Q: Which surface does this minibinder cover on its target, a DUF5615 domain-containing protein?

The target sequence is: MKVKFLVDECTGKRLSNLLNVAGYDTIFVGDWKPSAPDDEVLDKANIEGRVLITDDKDFGELVFRLEKPSSGVILIRTSTTNSAIRMHLLETLLKSTNVYKKFIVLKDKVFKIRDA

The starting binder is: QRLNAEELLKDPATIIVHSGEEGYTLQILSHDDDYVTVLKRKGGKERRERMRRSEFQRILDRISREQ

This is the structural model for those sequences.
């Protein structure tokens, strides 16, 4: 079964649409609950078994300092916001690693992977 | 910018991504004082490659230039 995603509001609907077209069951936060607080976003992702995709580095504090349960987080820290480029990097990541129960920082040239 | 072998080998959870014309990834599997072993993934194929640390740094330098 393909990975399920929740795409954070700040990350944008275009990436969510690309993921759905590629066959990943993906919910966009902006469609579910506009302006949802970060803790509620993480809770929804965890409850539904979805990997959260976000640009907001504050999710690191929720996962590591507050020790909230996580189905996985992909933090995007690329130099561009171009959704097609980000989608290509995401697909490269998915071919190389299991993204569930990880905290992954997605950069232009590296993926940094931590258990969570 | 520049990818440094010494720093990457301290954090083996890092996967190096070359997104150029012939894109591939390198995952560090093991290393010692002289050698690094990586898993190279390209086009759905994967292959282990053992190389000297100096050769690994040259590959990182090439990736840093976005070839």

A: It covers the edge of a target strand, V110 to R114, the loop before it and part of a nearby helix. The binder's first strand pairs with that edge. The structures and all effects on binding come from computation, not experiment. Each variant is compared with the baseline, the best design up to that point.

Q: What does V17A do in the binder's first strand?

A: V17 makes a backbone hydrogen bond with target K109 and rests against K109, V110 and F111. With alanine, predicted affinity decreases. The variant cannot be placed reliably, but the smaller side chain probably gives up useful nonpolar contact.

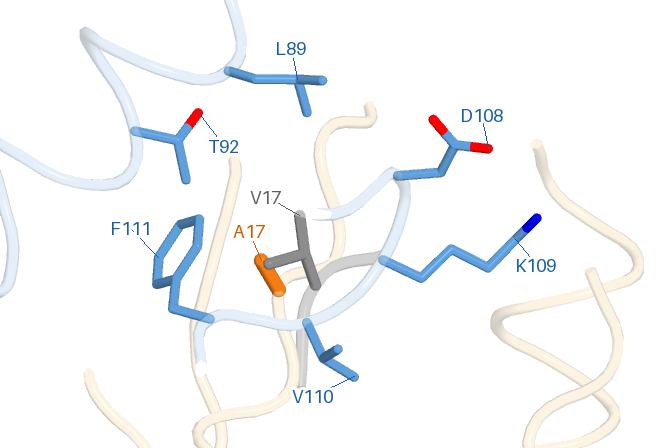
V17A near target K109, V110 and F111, with the old side chain gray, the new one orange and target residues blue. These views use one predicted model apiece and draw its polar contacts as dashes; the text goes by what most predictions agree on, which may be fewer bonds.

Q: And R41K, in the third strand?

A: R41 lies against S96 on the target helix. The predicted effect is neutral, and the baseline stays. Lysine hydrogen-bonds to the S96 backbone, apparently an even trade between two long, positive side chains.

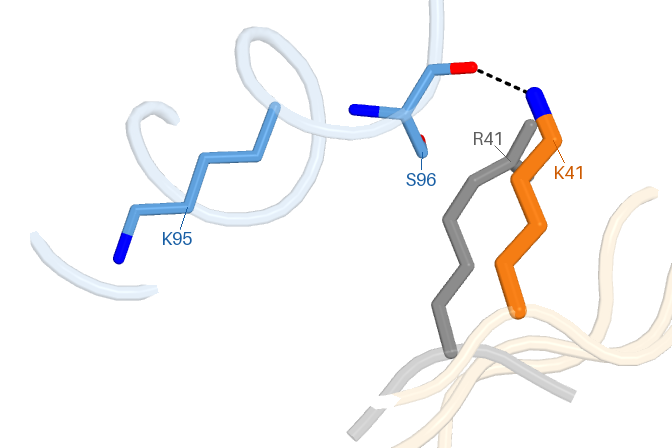
R41K beside target K95 and S96.

Q: What about L3Q, near the binder's N-terminus?

A: This loop leucine touches target K109. The substitution is expected to hurt. No dependable binding mode emerges; leucine may suit the hydrocarbon stretch of the lysine better than polar glutamine does.

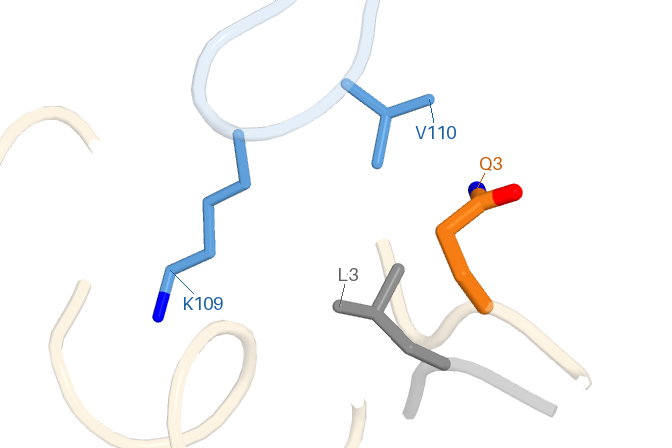
L3Q with target K109 and V110.

Q: How does A13D fare, just before the first strand?

A: A13 shares a backbone hydrogen bond with target I113. The modelled interaction gets stronger, making this variant the baseline. Aspartate keeps the bond and also settles against I113, added contact that may account for the gain.

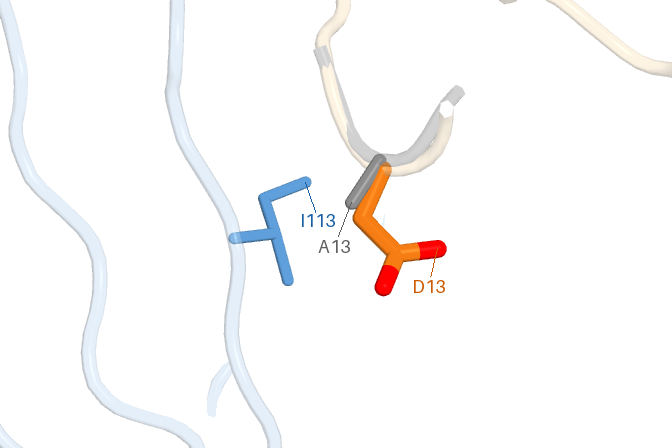
A13D next to target I113.

Q: What happens with E49L, in the fourth strand?

A: E49 has no consistent contact with the target. Predicted affinity decreases sharply, and the binder's placement becomes uncertain. The contacts do not explain this, though an effect on the binder's own fold is possible.

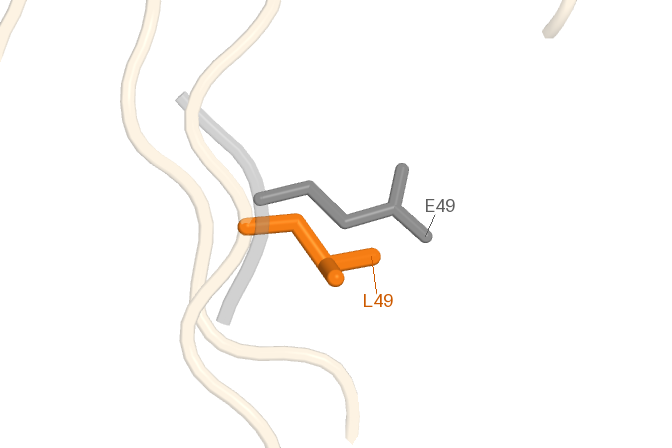
E49L, with no target residue near enough to be drawn.

Q: What about I15L+V17D, both in the first strand?

A: I15 bonds to the backbone of target F111 and touches F111 and I113, while V17 bonds to the K109 backbone and touches K109 and F111. The variant is predicted to bind much more weakly. It has no reliable pose. Putting a charge against F111 is a plausible cost, but the reshaped side chain at 15 could also contribute.

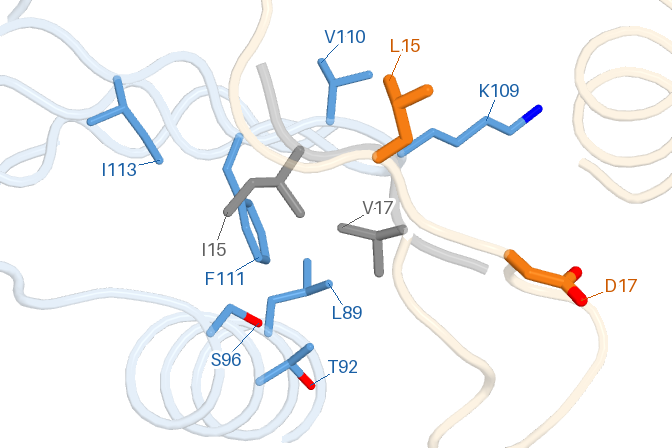
I15L+V17D laid onto the earlier design's pose, near target K109, F111 and I113.

Q: And V17I?

A: The valine again starts against target K109 and F111. Predicted affinity increases greatly, and this becomes the baseline. Isoleucine keeps the backbone bond, touches K109, V110 and F111, and reaches L89, T92 and L93 on the target helix. Its extra carbon probably fills space between strand and helix, consistent with the loss on shrinking to alanine.

Elsewhere, binder D11 gains a salt bridge to target K112, and binder S19 and T25 meet target L89 and S96, respectively. Binder D13 and I15 lose their hold on target I113.

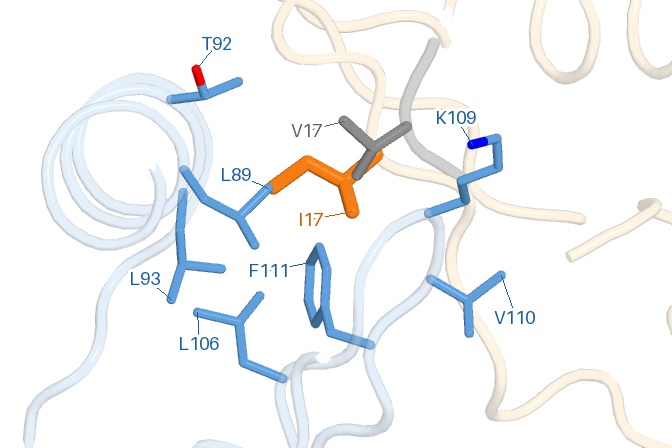
V17I among target L89, T92, L93, K109, V110 and F111.

Q: What does D13V do from there?

A: D13 now only grazes target F111, K112 and I113. The predicted effect is strongly negative, with no trustworthy placement. Such faint contacts do not explain it; perhaps this loop tolerates a branched, nonpolar residue poorly.

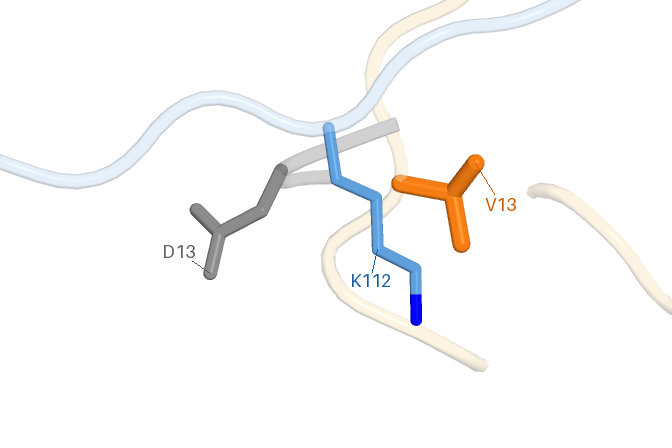
D13V laid onto the earlier design's pose, near target K112.

Q: And D11L, in the same loop?

A: D11 forms the salt bridge with target K112. The modelled interaction gets much weaker. The new contacts are uncertain, but leucine cannot pair with a positive charge, so losing the bridge is a likely cause.

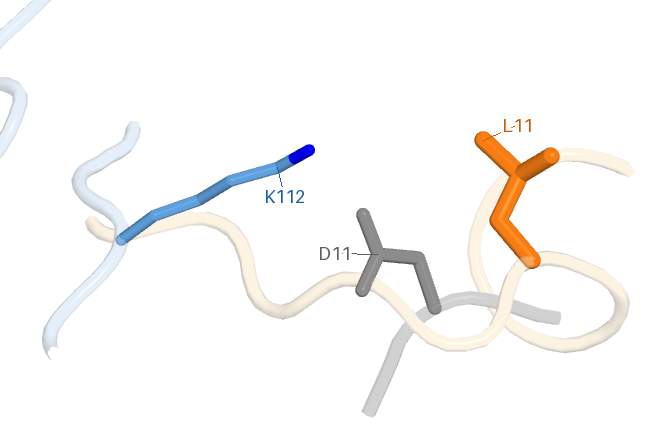
D11L laid onto the earlier design's pose, beside target K112.

Q: How about T14R+Q27E?

A: T14, in the first strand, touches target V110; Q27, in the second, has no lasting target contact. This variant is predicted to bind far more tightly and becomes the baseline. R14 hydrogen-bonds to target T97, pairs with the I113 backbone and lies against that residue. E27 still has no regular partner on the target.

The pose also shifts. Binder I16 takes over the backbone bond to target F111 from I15, which now meets target K112. Binder D13 reaches target R114, and binder I17 leaves target L89. The strand seems to slide by one residue. Arginine's contacts offer a possible reason for the gain, but neither substitution is tested alone.

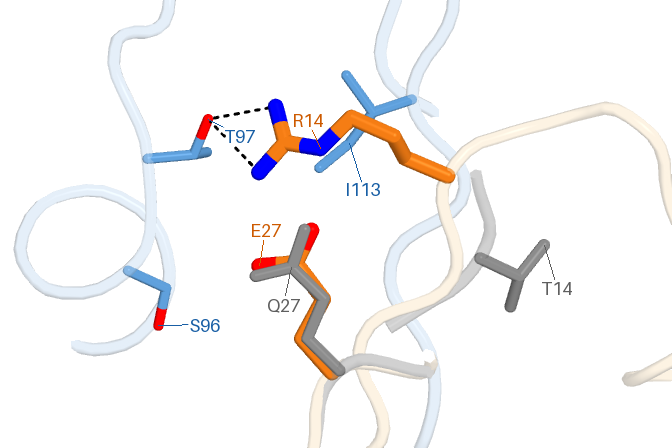
T14R+Q27E with the old binder laid onto the new pose, near target S96, T97 and I113.

Q: What follows from I16T+R41D?

A: Besides its backbone bond, I16 sits against target F111 and I113; R41 only brushes target S96. The pair is expected to hurt badly. T16 keeps the bond and the F111 contact but loses I113, D41 makes no stable contact, and binder R14 loses its bond to target T97. Reduced nonpolar coverage may matter, though the charge reversal at 41 cannot be excluded.

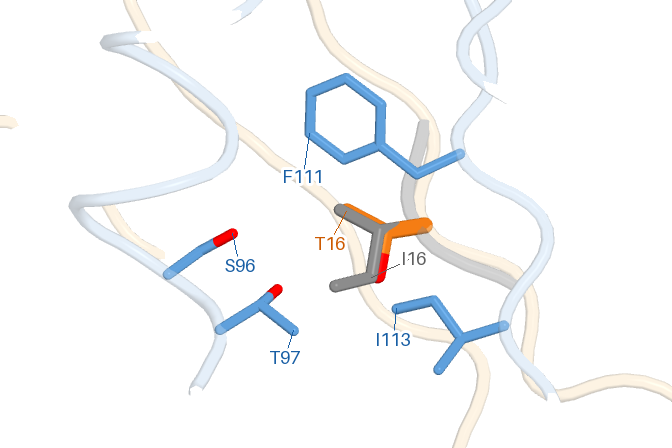
I16T with target S96, T97, F111 and I113.

Q: And D13V+R14I?

A: D13 touches target R114, while R14 engages target T97 and I113. Predicted affinity decreases steeply, and no clear pose remains. Isoleucine's side chain cannot hydrogen-bond, but valine at 13 is already costly on an earlier baseline, so either could be responsible.

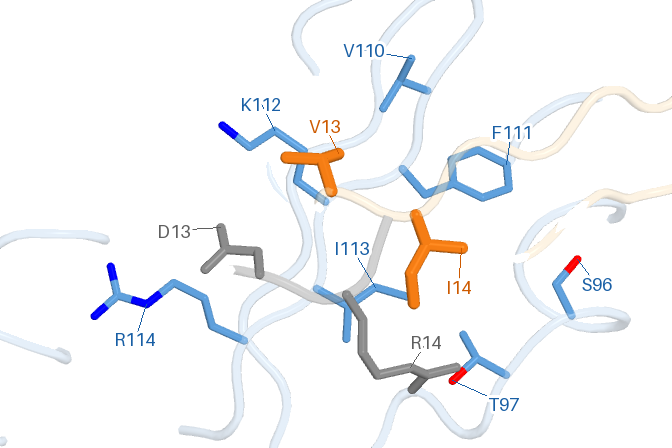
D13V+R14I laid onto the earlier design's pose, near target T97, I113 and R114.

Q: What about D13E+I17M?

A: D13 rests against target R114, and I17, since the shift, only skims target K109 and V110. The predicted effect is negative. E13 adds a salt bridge to R114, while M17 remains marginal. These contacts leave the loss unexplained, a reminder that a new charge pair need not improve the whole design.

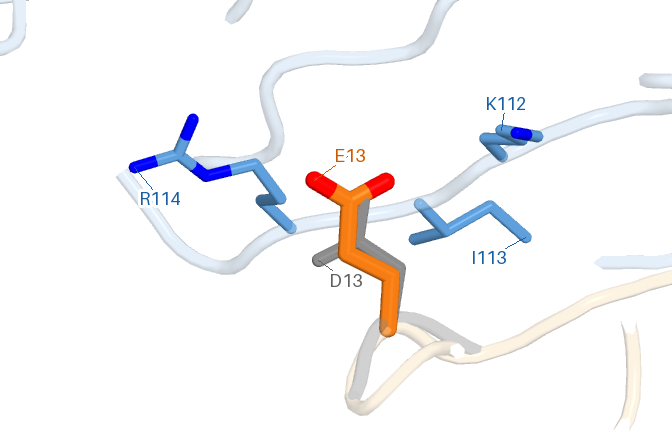
D13E beside target K112, I113 and R114.

Q: What does R14K do?

A: R14 has its hydrogen bond to target T97, plus backbone pairing and packing with I113. Predicted affinity is essentially unchanged, so the baseline keeps arginine. Lysine preserves these interactions, and binder D13 gains contact with I113. Another long, flexible hydrogen-bond donor seems to serve equally well.

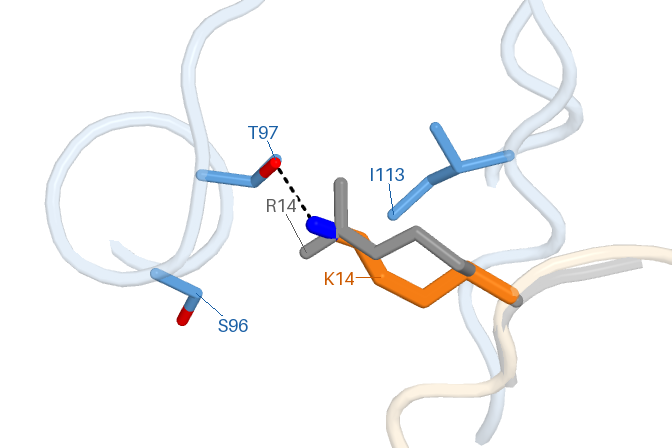
R14K with target S96, T97 and I113.

Q: And R14Y?

A: This replaces the same arginine, spanning target T97 and I113. The variant is predicted to bind more weakly. Tyrosine retains the I113 interactions but lacks the T97 bond. The cause could be that missing bond or the fit of a rigid ring; this variant cannot distinguish them.

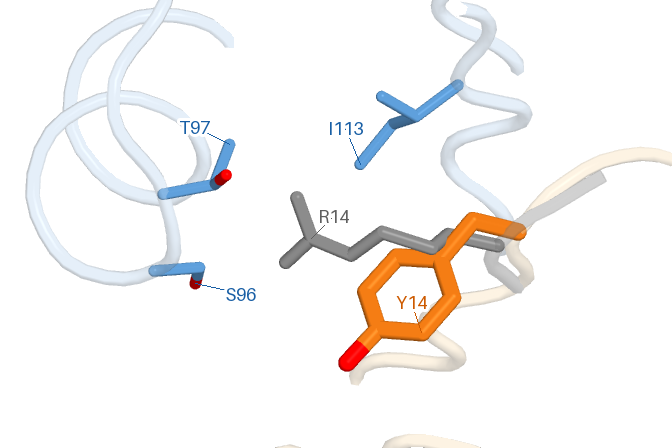
R14Y near target S96, T97 and I113.

Q: How does D13G+H18F fare?

A: D13 contacts target R114. H18, in the first strand, hydrogen-bonds to the backbones of target K107 and D108, pairs backbone to backbone with K109, and lies against K109, V110 and F111. The modelled interaction gets weaker. F18 keeps the K109 pairing and extends to target L89 and T92, but loses the bonds to K107 and D108. G13 hardly reaches I113 or R114. Lost polar bonds, a floppier loop, or both may outweigh the added packing.

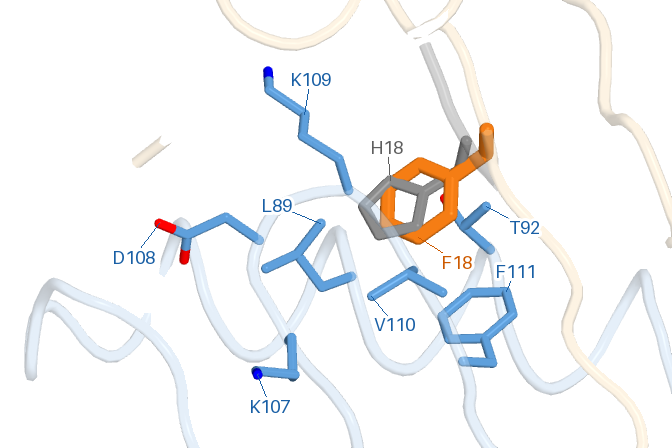
H18F among target L89, T92, K107, D108, K109 and F111.

Q: What about R14Q?

A: Arginine's partners are still target T97 and I113. The predicted effect is about neutral, leaving the baseline in place. Glutamine keeps the I113 interactions without bonding to T97, and binder D13 picks up contact with I113. The T97 bond thus looks dispensable here, which suggests that tyrosine's trouble is its shape.

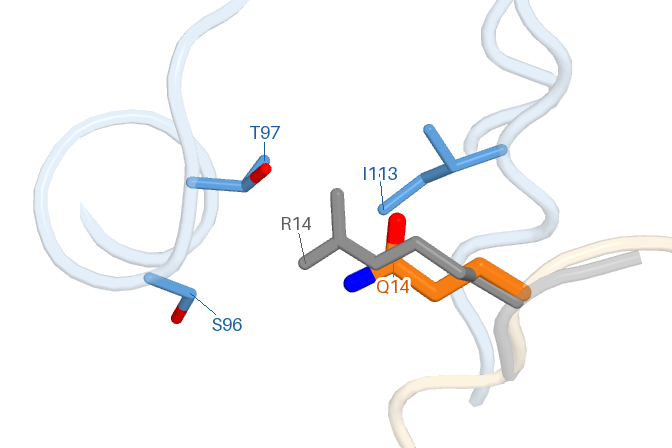
R14Q beside target S96, T97 and I113.

Q: Which design comes out best overall?

A: The one carrying A13D+T14R+V17I+Q27E. It is predicted to bind far more tightly than the start, and its interface is modelled with confidence.

Its sequence is: QRLNAEELLKDPDRIIIHSGEEGYTLEILSHDDDYVTVLKRKGGKERRERMRRSEFQRILDRISREQ

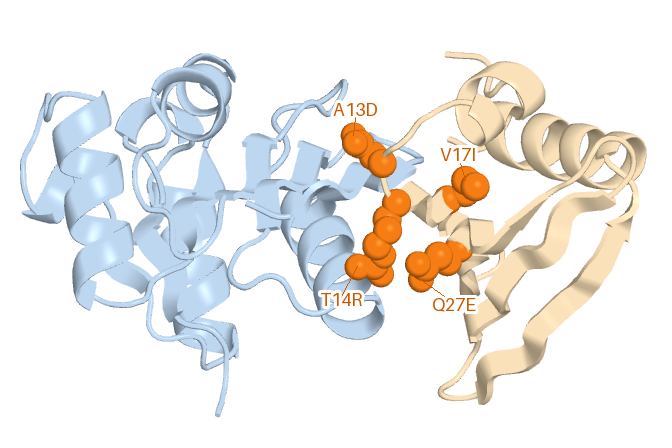
The whole final complex, with the target pale blue, the binder pale orange and side chains that differ from the start as orange spheres.

Q: So what does this target want from a binder?

A: The predictions favor a strand whose backbone pairs with target I113, F111 and K109, here through binder positions 14, 16 and 18. Position 14 suits a long, flexible, polar residue: arginine, lysine or glutamine. Position 16 appears to want a nonpolar side chain over F111 and I113, and 18 a histidine that bonds to the target loop, though both readings rest on paired substitutions. Around them, the models favor aspartate at 11 facing target K112, aspartate at 13 near target R114, and leucine at 3 against target K109. Isoleucine is favored at 17, although its packing against the helix belongs to the earlier pose.

The predictions argue against leucine at 11, valine at 13, tyrosine at 14 and shrinking 17. They also discourage treating residues away from the interface, such as binder E49, as free to change.